Engineer: The surface this binder covers combines strands, a short loop and a helical stretch, with hydrophobic side chains lying among aspartates. It belongs to a conserved protein from Clostridium, and the binder is an 87-residue miniprotein.

Target sequence: MVIENLMKTKLGDSKKSNYFYRLIKNNLDIICRWDIVQIQSYGIEIERQDIFNEKLVDICRDCVKNISPDRYKVHNLLRLLYTKEVSPIHLVDIIGDYVDDYAMDFDKQIKTMAY

Starting binder: MKIIKEGKNTYIVRLPKSILSIQVVEVFEEKGAKKLPIPDKNFYYYFVTKKQLKEIVEEMIKRRDYFQVKSVLDFMIKRIKRALKNN

The two are predicted to dock like this:
Amino acid sequence: MVIENLMKTKLGDSKKSNYFYRLIKNNLDIICRWDIVQIQSYGIEIERQDIFNEKLVDICRDCVKNISPDRYKVHNLLRLLYTKEVSPIHLVDIIGDYVDDYAMDFDKQIKTMAY
Amino acid sequence: MKIIKEGKNTYIVRLPKSILSIQVVEVFEEKGAKKLPIPDKNFYYYFVTKKQLKEIVEEMIKRRDYFQVKSVLDFMIKRIKRALKNN
Repeated sequence: MVIENLMKTKLGDSKKSNYFYRLIKNNLDIICRWDIVQIQSYGIEIERQDIFNEKLVDICRDCVKNISPDRYKVHNLLRLLYTKEVSPIHLVDIIGDYVDDYAMDFDKQIKTMAY
Repeated sequence: MKIIKEGKNTYIVRLPKSILSIQVVEVFEEKGAKKLPIPDKNFYYYFVTKKQLKEIVEEMIKRRDYFQVKSVLDFMIKRIKRALKNN
């Protein structure tokens, strides 16, 4: 479910590119021994639409789901991508270290919910 | 997942110690990745050859339907494929 959608337009010579930066919310089911734990989780989608002579000529999209259960962390990451005008083709490389660092957020939340 | 090119055909792969990635760690171990004795609270470190890394990604793709968190698997597959392309 898209819960935030930021748009930025870049104009070039005879070319217009529309960038969309989306916060994606989803429920994540994690099997923990014999139990299923449901966690609200947040991810990022970036889409670029290239327009040449008023015609859509290309769409590029990438998405990384389940970055963190902390909406604030993923929102701040989304704003960074928006500000730096990050292309979908660079999404995975740019956020890779953040995804690794945030992975334990899920484990912390699961432990809290078990008690 | 962070992948560091060690030599021409060798890599060090850093994996989070998370329930979300444990099934990927299992594939690395089953394919003979050498676990490095680096003390780290949050990460495992594996030494792999390029051949092993190719076999690992092939197995991850083959097992995708059985993975608990497919998005984490897909993200890690993308990172491995990019590392293999960059030689």

Analyst: Every structure and binding outcome discussed here is a computed prediction, not a measurement. Residues belong to the binder unless I assign them to the target.

Engineer: After Ile3Leu, how well does the design bind?

Analyst: Better than before, the prediction says, so this variant becomes the current lead. Position 3 lies in the first strand, and neither side chain keeps contact with the target, so the contacts don't explain the gain.

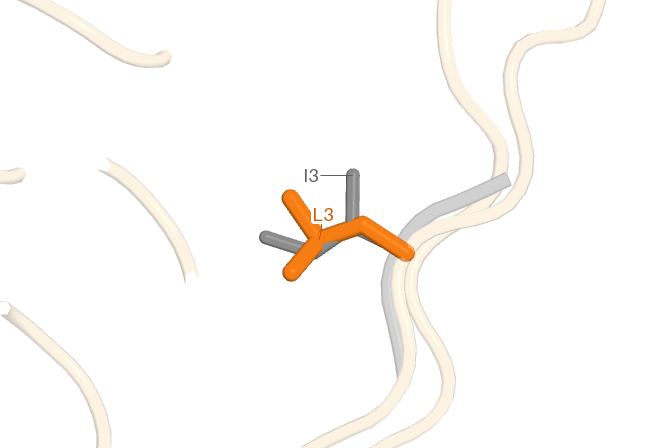
Ile3Leu, with the old side chain gray and the new one orange; target residues, blue in close-ups, are too distant to appear. Here and below, any dashes link polar atoms that lie close in one sampled model; the text goes by what most predictions agree on, which may be fewer bonds.

Engineer: Briefly, what do Leu3Ile, Ile4Thr, Lys62Arg and Lys81Leu together do to binding?

Analyst: They are predicted to impair it. Positions 3 and 4 in the first strand, 62 in the second helix and 81 in the third all lack lasting target contacts. Undoing Ile3Leu plausibly contributes, though the others may matter too.

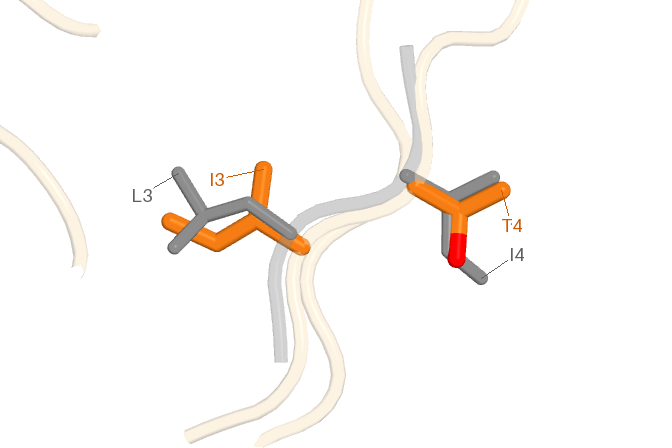
Leu3Ile and Ile4Thr, with no target residue near enough to draw.

Engineer: Is the variant with Lys17Ala, Phe43Trp, Gln68Met and Phe75Ile tighter or looser than the current lead?

Analyst: Looser, as modelled. In the third helix, Phe75 covers target Val64, Val92, Gly96 and Val99, while the smaller isoleucine reaches only Val64 and Val99 of that patch. Met68 loses glutamine's hydrogen bond to the target's Ile31 backbone. Trp43 still rests on target Asp100, and position 17 stays peripheral. Lost packing and hydrogen bonding are plausible causes, but neither is isolated.

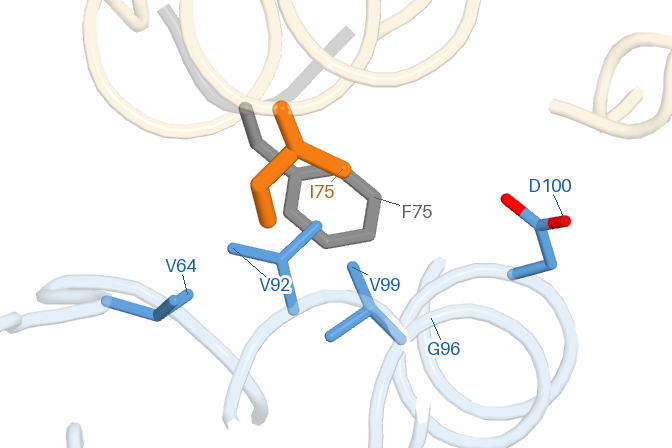
Phe75Ile beside target Val64, Val92, Gly96, Val99 and Asp100.

Engineer: How do Ser18His, Phe43Asp, Phe75Met and Arg82Lys affect the favourability of binding?

Analyst: It drops sharply in the prediction, leaving no reliable bound arrangement to inspect. In the current lead, Ser18 hydrogen-bonds to target Ala103 and Asp107, and Arg82 pairs with target Asp93. Asp43 would put a negative charge near target Asp100, and Met75 gives up an aromatic face. Any of these changes could contribute.

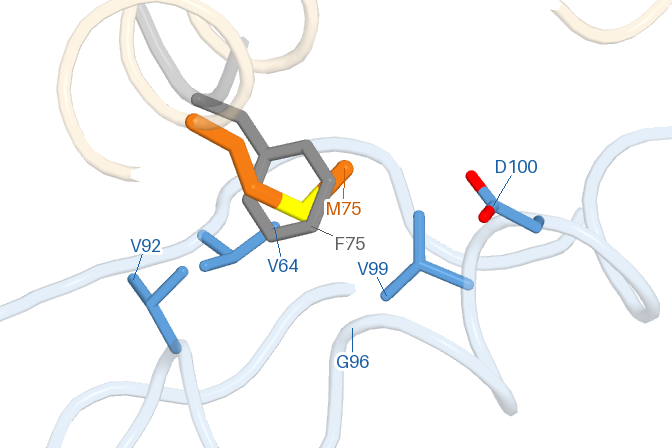
Phe75Met with target Val64, Val92, Gly96, Val99 and Asp100.

Engineer: Before I order Met1Ser, Arg14Tyr, Lys17Arg and Gln68Met together, do they hurt binding?

Analyst: Yes, predicted binding suffers. Tyr14, in the second strand, loses arginine's salt bridge to target Asp100, and Met68 again drops the hydrogen bond to target Ile31. Positions 1 and 17 keep their contacts. The polar losses may be responsible, even though Arg79 picks up a bridge to target Asp100.

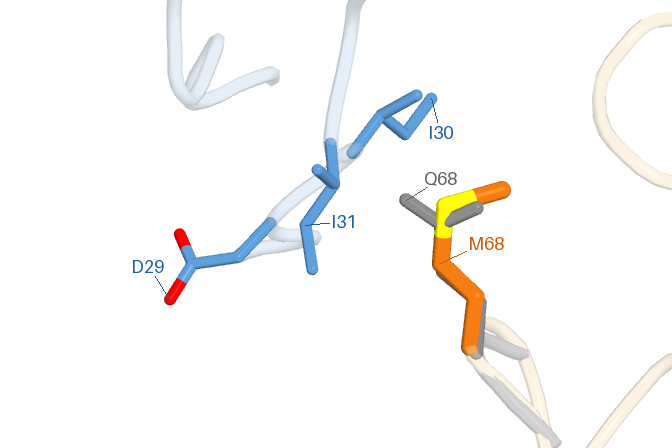
Gln68Met beside target Asp29, Ile30 and Ile31.

Engineer: How well does it bind after Met76Gln?

Analyst: Probably about as well as before, by the prediction, so the current lead stays. Gln76 in the third helix just grazes target Asp100. Lys2 gains packing against target Asp97 while Arg14 loses its bridge to target Asp100, suggesting that this bridge is dispensable.

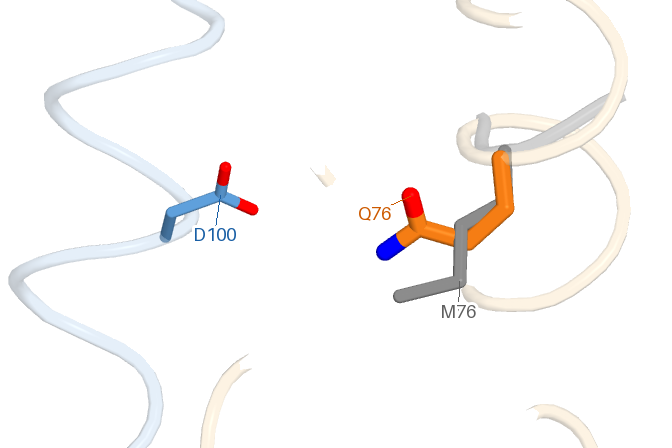
Met76Gln near target Asp100.

Engineer: In short, what does Val69Tyr do to binding?

Analyst: It has no clear predicted effect and isn't kept. In this loop, valine touches target Leu28, while tyrosine also reaches target Ile30 and hydrogen-bonds to the target's Ile31 backbone. However, Ser18 loses its bond to target Ala103, and Ile19 and Gln68 lose some packing, so gains and losses may cancel.

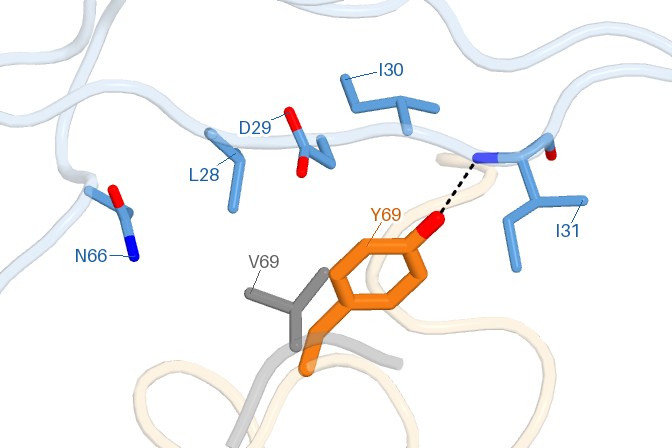
Val69Tyr with target Leu28, Asp29, Ile30, Ile31 and Asn66.

Engineer: Does Pro16Ile make a tighter or a looser binder than the current lead?

Analyst: A far looser one in the prediction, with no convincing placement on the target. Pro16, in the second strand, nestles against target Asp100 and Ala103. Its compact ring restricts the backbone, so isoleucine may crowd the target helix or unsettle the binder loop that follows.

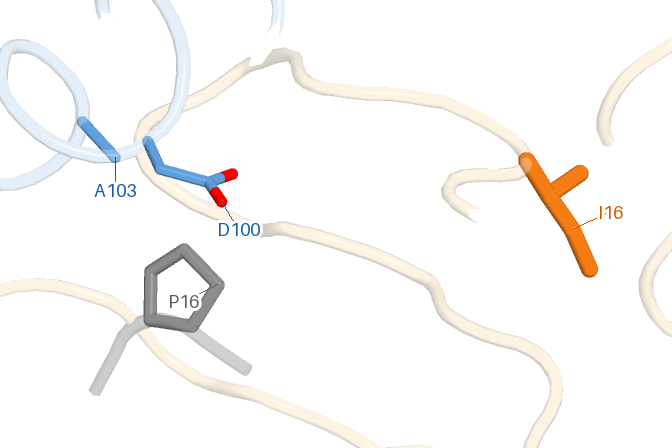
Pro16Ile laid onto the earlier design's pose, beside target Asp100 and Ala103.

Engineer: What happens to the favourability of binding with Lys31Val?

Analyst: It is essentially unaffected, as computed, and Lys31 stays. This first-helix position engages the target with neither side chain.

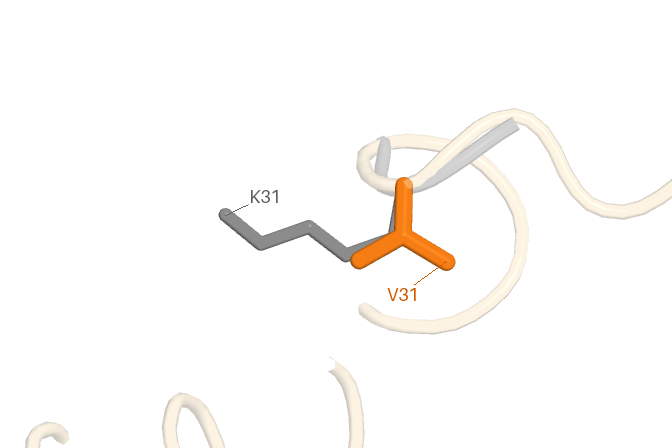
Lys31Val, with no target residue within drawing range.

Engineer: If I order Lys85Ala, does binding suffer?

Analyst: No, it is expected to be neutral, and the current lead is unchanged. Lys85 lies late in the third helix with no steady target partner for alanine to lose.

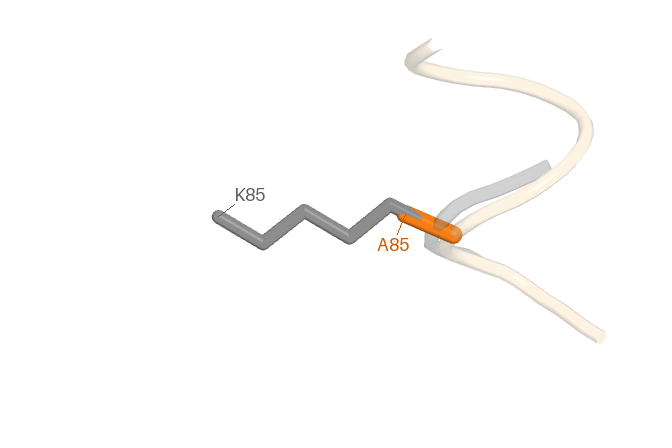
Lys85Ala, with no target residue close enough to show.

Engineer: How does the variant with Arg14Val, Ser18Asn, Lys78Glu and Arg79Trp compare with the current lead in affinity?

Analyst: Its predicted affinity falls far short, and its position on the target is uncertain. The mutations remove positive charges facing an acidic surface, and Glu78 could repel target Asp62, the lysine's salt-bridge partner. Asn18 may also fit poorly where serine makes hydrogen bonds. Their shares can't be separated.

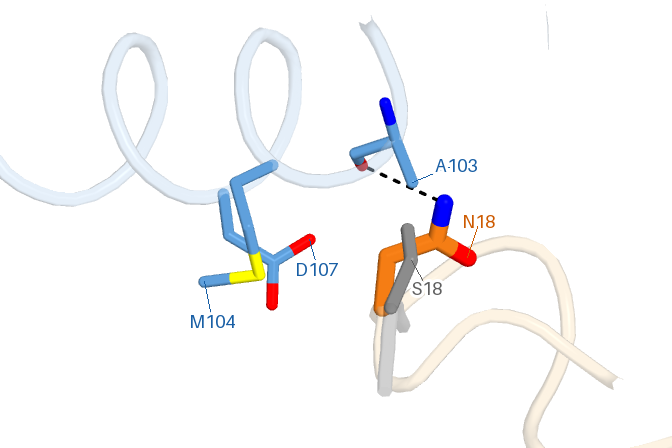
Ser18Asn beside target Ala103, Met104 and Asp107.

Engineer: After Leu20Trp, Gln68Asn, Val69Tyr and Arg82Leu, how well does it bind?

Analyst: Much less well, according to the prediction. Trp20 keeps leucine's loop contacts with target Ile30 and Phe106 and adds target Leu28 and Ala103, but nearby Ser18 loses its hydrogen bonds. Leu82 forfeits the salt bridge to target Asp93, and Tyr69 takes over position 68's bond to target Ile31. Extra hydrophobic contact apparently fails to repay the polar losses.

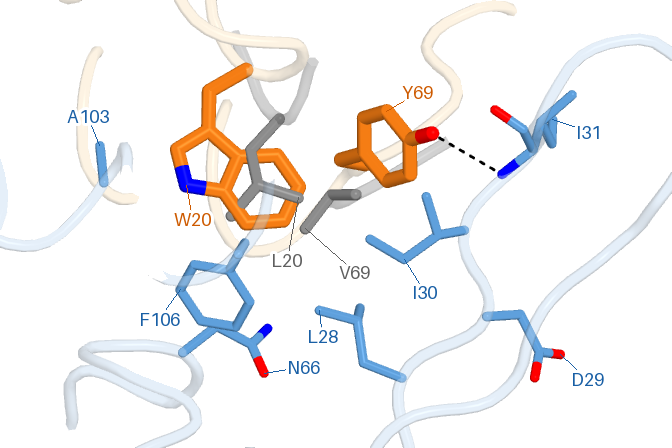
Leu20Trp and Val69Tyr among target residues including Leu28, Ile30, Ile31, Ala103 and Phe106.

Engineer: Briefly, how do Met1Ser, Leu20Glu, Gln68Lys and Phe75Trp affect binding?

Analyst: They are predicted to impair it severely, and no trustworthy complex emerges. Glu20 would press a charge against hydrophobic target Ile30 and Phe106, and Trp75 may be too bulky for phenylalanine's place. Lys68 could disturb the bond to target Ile31, whereas position 1 bonds through its backbone. These are inferences from the current lead's structure.

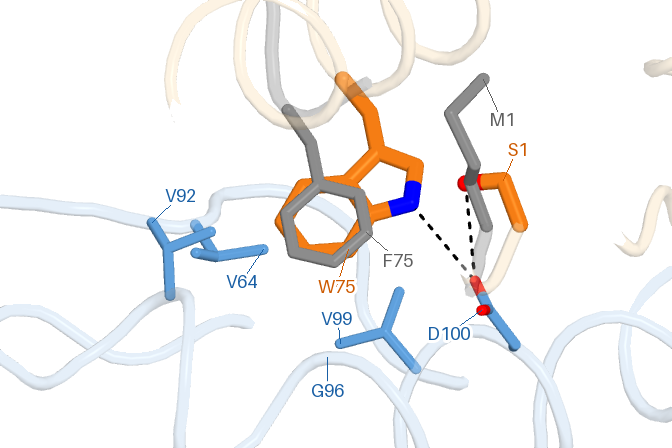
Phe75Trp and Met1Ser with target Val64, Val92, Gly96, Val99 and Asp100.

Engineer: Is the variant with Tyr11Phe, Val25Ala, Val69Tyr and Met76Gln tighter or looser?

Analyst: Tighter, as modelled, and it becomes the current lead with all four mutations. Tyr69 lies against target Leu28 and Ile30 and replaces Gln68 in bonding to the target's Ile31 backbone. Gln76 brushes target Asp100, and Arg14 switches its bridge to target Asp101. Phe11 in the second strand and Ala25 in the first helix make no lasting contact. Val69Tyr and Met76Gln are each neutral alone, so the gain may come from combining them or from the other mutations.

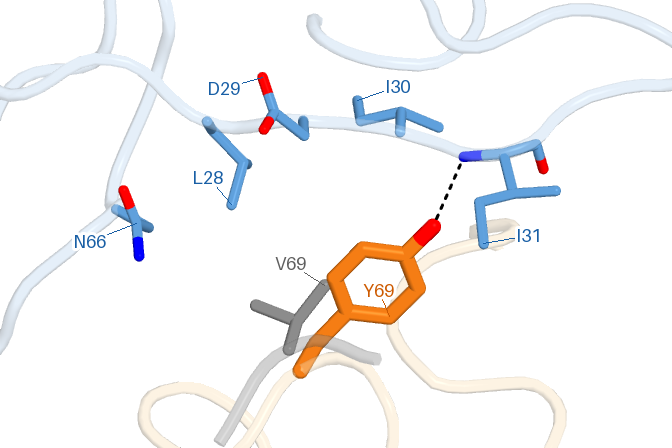
Val69Tyr facing target Leu28, Asp29, Ile30, Ile31 and Asn66.

Engineer: How does Tyr69Thr affect the favourability of binding?

Analyst: It goes down in the prediction. Threonine still touches target Leu28 but loses target Ile30 and the bond to target Ile31. Gln68 recovers those contacts without restoring the outcome, which suggests that the tyrosine serves better in this background.

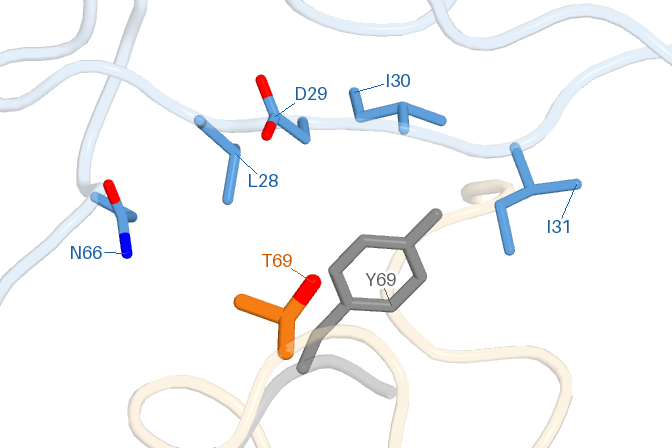
Tyr69Thr beside target Leu28, Asp29, Ile30, Ile31 and Asn66.

Engineer: Before Lys5Pro goes on the order sheet, does it hurt binding?

Analyst: No, it is computed to be essentially neutral, and it isn't carried forward. Proline can disrupt a strand, but no cost shows at this first-strand position, where neither residue holds on to the target.

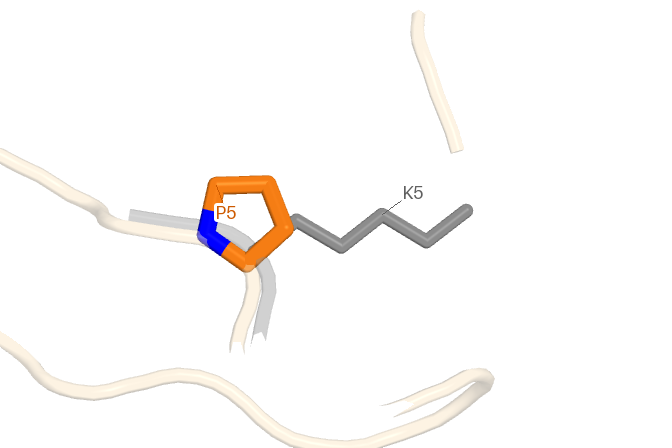
Lys5Pro, with no target residue near enough to appear.

Engineer: How does affinity with Met1Tyr, Lys2Phe, Phe43Leu and Lys78Gly compare with the current lead's?

Analyst: It is predicted to fall far short. Phe2 loses lysine's salt bridge to target Asp97, and the backbone bonds of positions 1 and 2 shift from target Asp100 to Asp97. Gly78 abandons target Asp62 and Val92 and may weaken its own helix, while Leu43 still meets target Asp100. Lost charge pairing is a likely contributor.

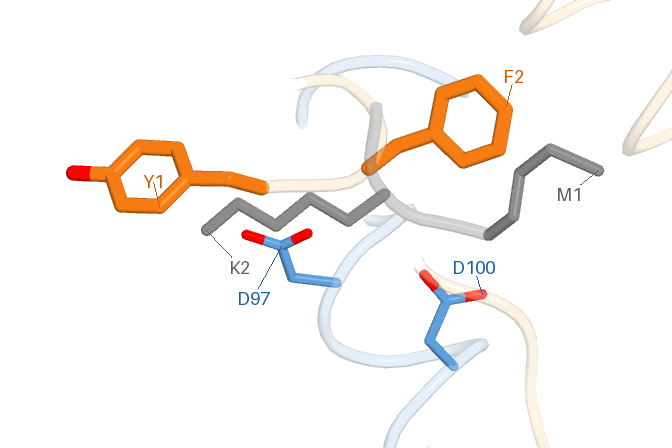
Lys2Phe and Met1Tyr with target Asp97 and Asp100.

Engineer: How well does it bind after Tyr69Asn?

Analyst: Less well, by the prediction. Asparagine only skims target Leu28 and reproduces neither the packing against target Ile30 nor the bond to target Ile31. As with threonine, a short polar side chain seems to lack the reach.

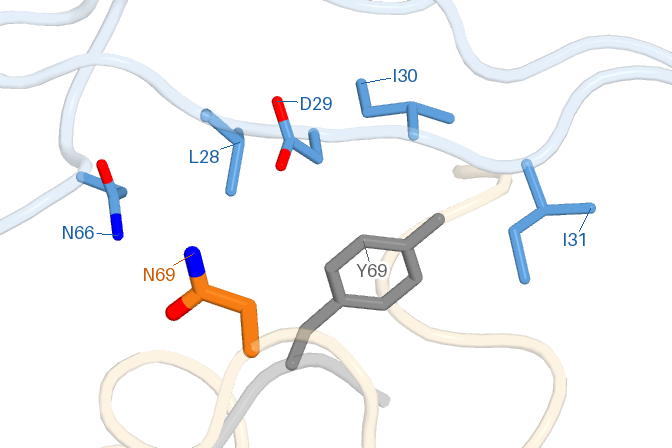
Tyr69Asn near target Leu28, Asp29, Ile30, Ile31 and Asn66.

Engineer: In brief, what does Ser71Tyr do to binding?

Analyst: It impairs modelled binding, so serine stays. Ser71 in the third helix hydrogen-bonds to target Asn66, whereas tyrosine makes only glancing contact with target Lys65 and Asn66. Its hydroxyl probably sits too far out to keep that bond.

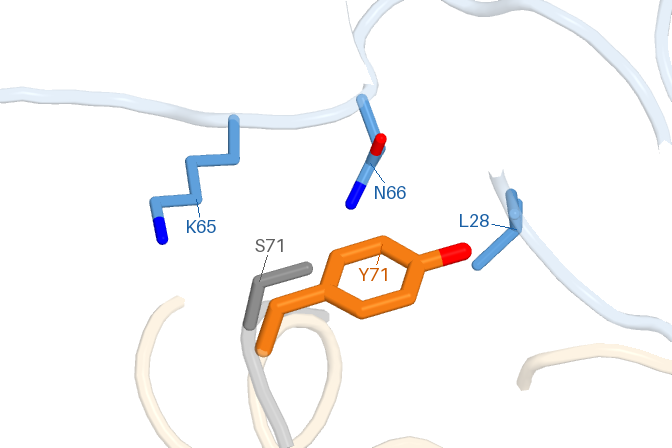
Ser71Tyr beside target Leu28, Lys65 and Asn66.

Engineer: Which design is best overall?

Analyst: The one carrying Ile3Leu, Tyr11Phe, Val25Ala, Val69Tyr and Met76Gln. It is predicted to bind far better than the start, with a confidently modelled interface.

Final binder: MKLIKEGKNTFIVRLPKSILSIQVAEVFEEKGAKKLPIPDKNFYYYFVTKKQLKEIVEEMIKRRDYFQYKSVLDFQIKRIKRALKNN

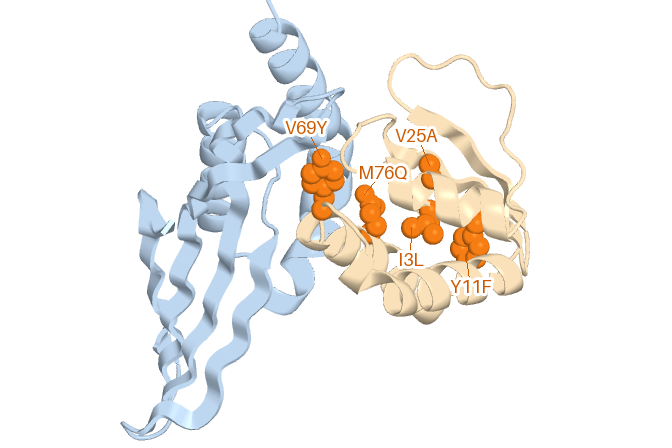
The final complex, with the target pale blue, the binder pale orange and side chains that differ from the start as orange spheres.

Engineer: What does this target want from a binder?

Analyst: The predictions favour fitted hydrophobic contacts bordered by positive charge. Phe75 covers target Val64, Val92, Gly96 and Val99, while Ile19, Leu20 and Tyr69 gather around target Ile30. Lys2 and Arg79 pair with target Asp97, Arg14 with target Asp101, Lys78 with target Asp62, and Arg82 with target Asp62 and Asp93.

Single mutations support proline at 16, a small hydrogen-bonding residue at 71, and tyrosine over short polar residues at 69. Ser18, which bonds to target Ala103 and Asp107, also looks worth keeping, though the evidence for it, Leu20, Phe75 and the basic residues comes from combined mutations. On that same tentative basis, the predictions favour avoiding acidic residues at the interface, the removal of its positive charges, and added bulk that costs existing hydrogen bonds.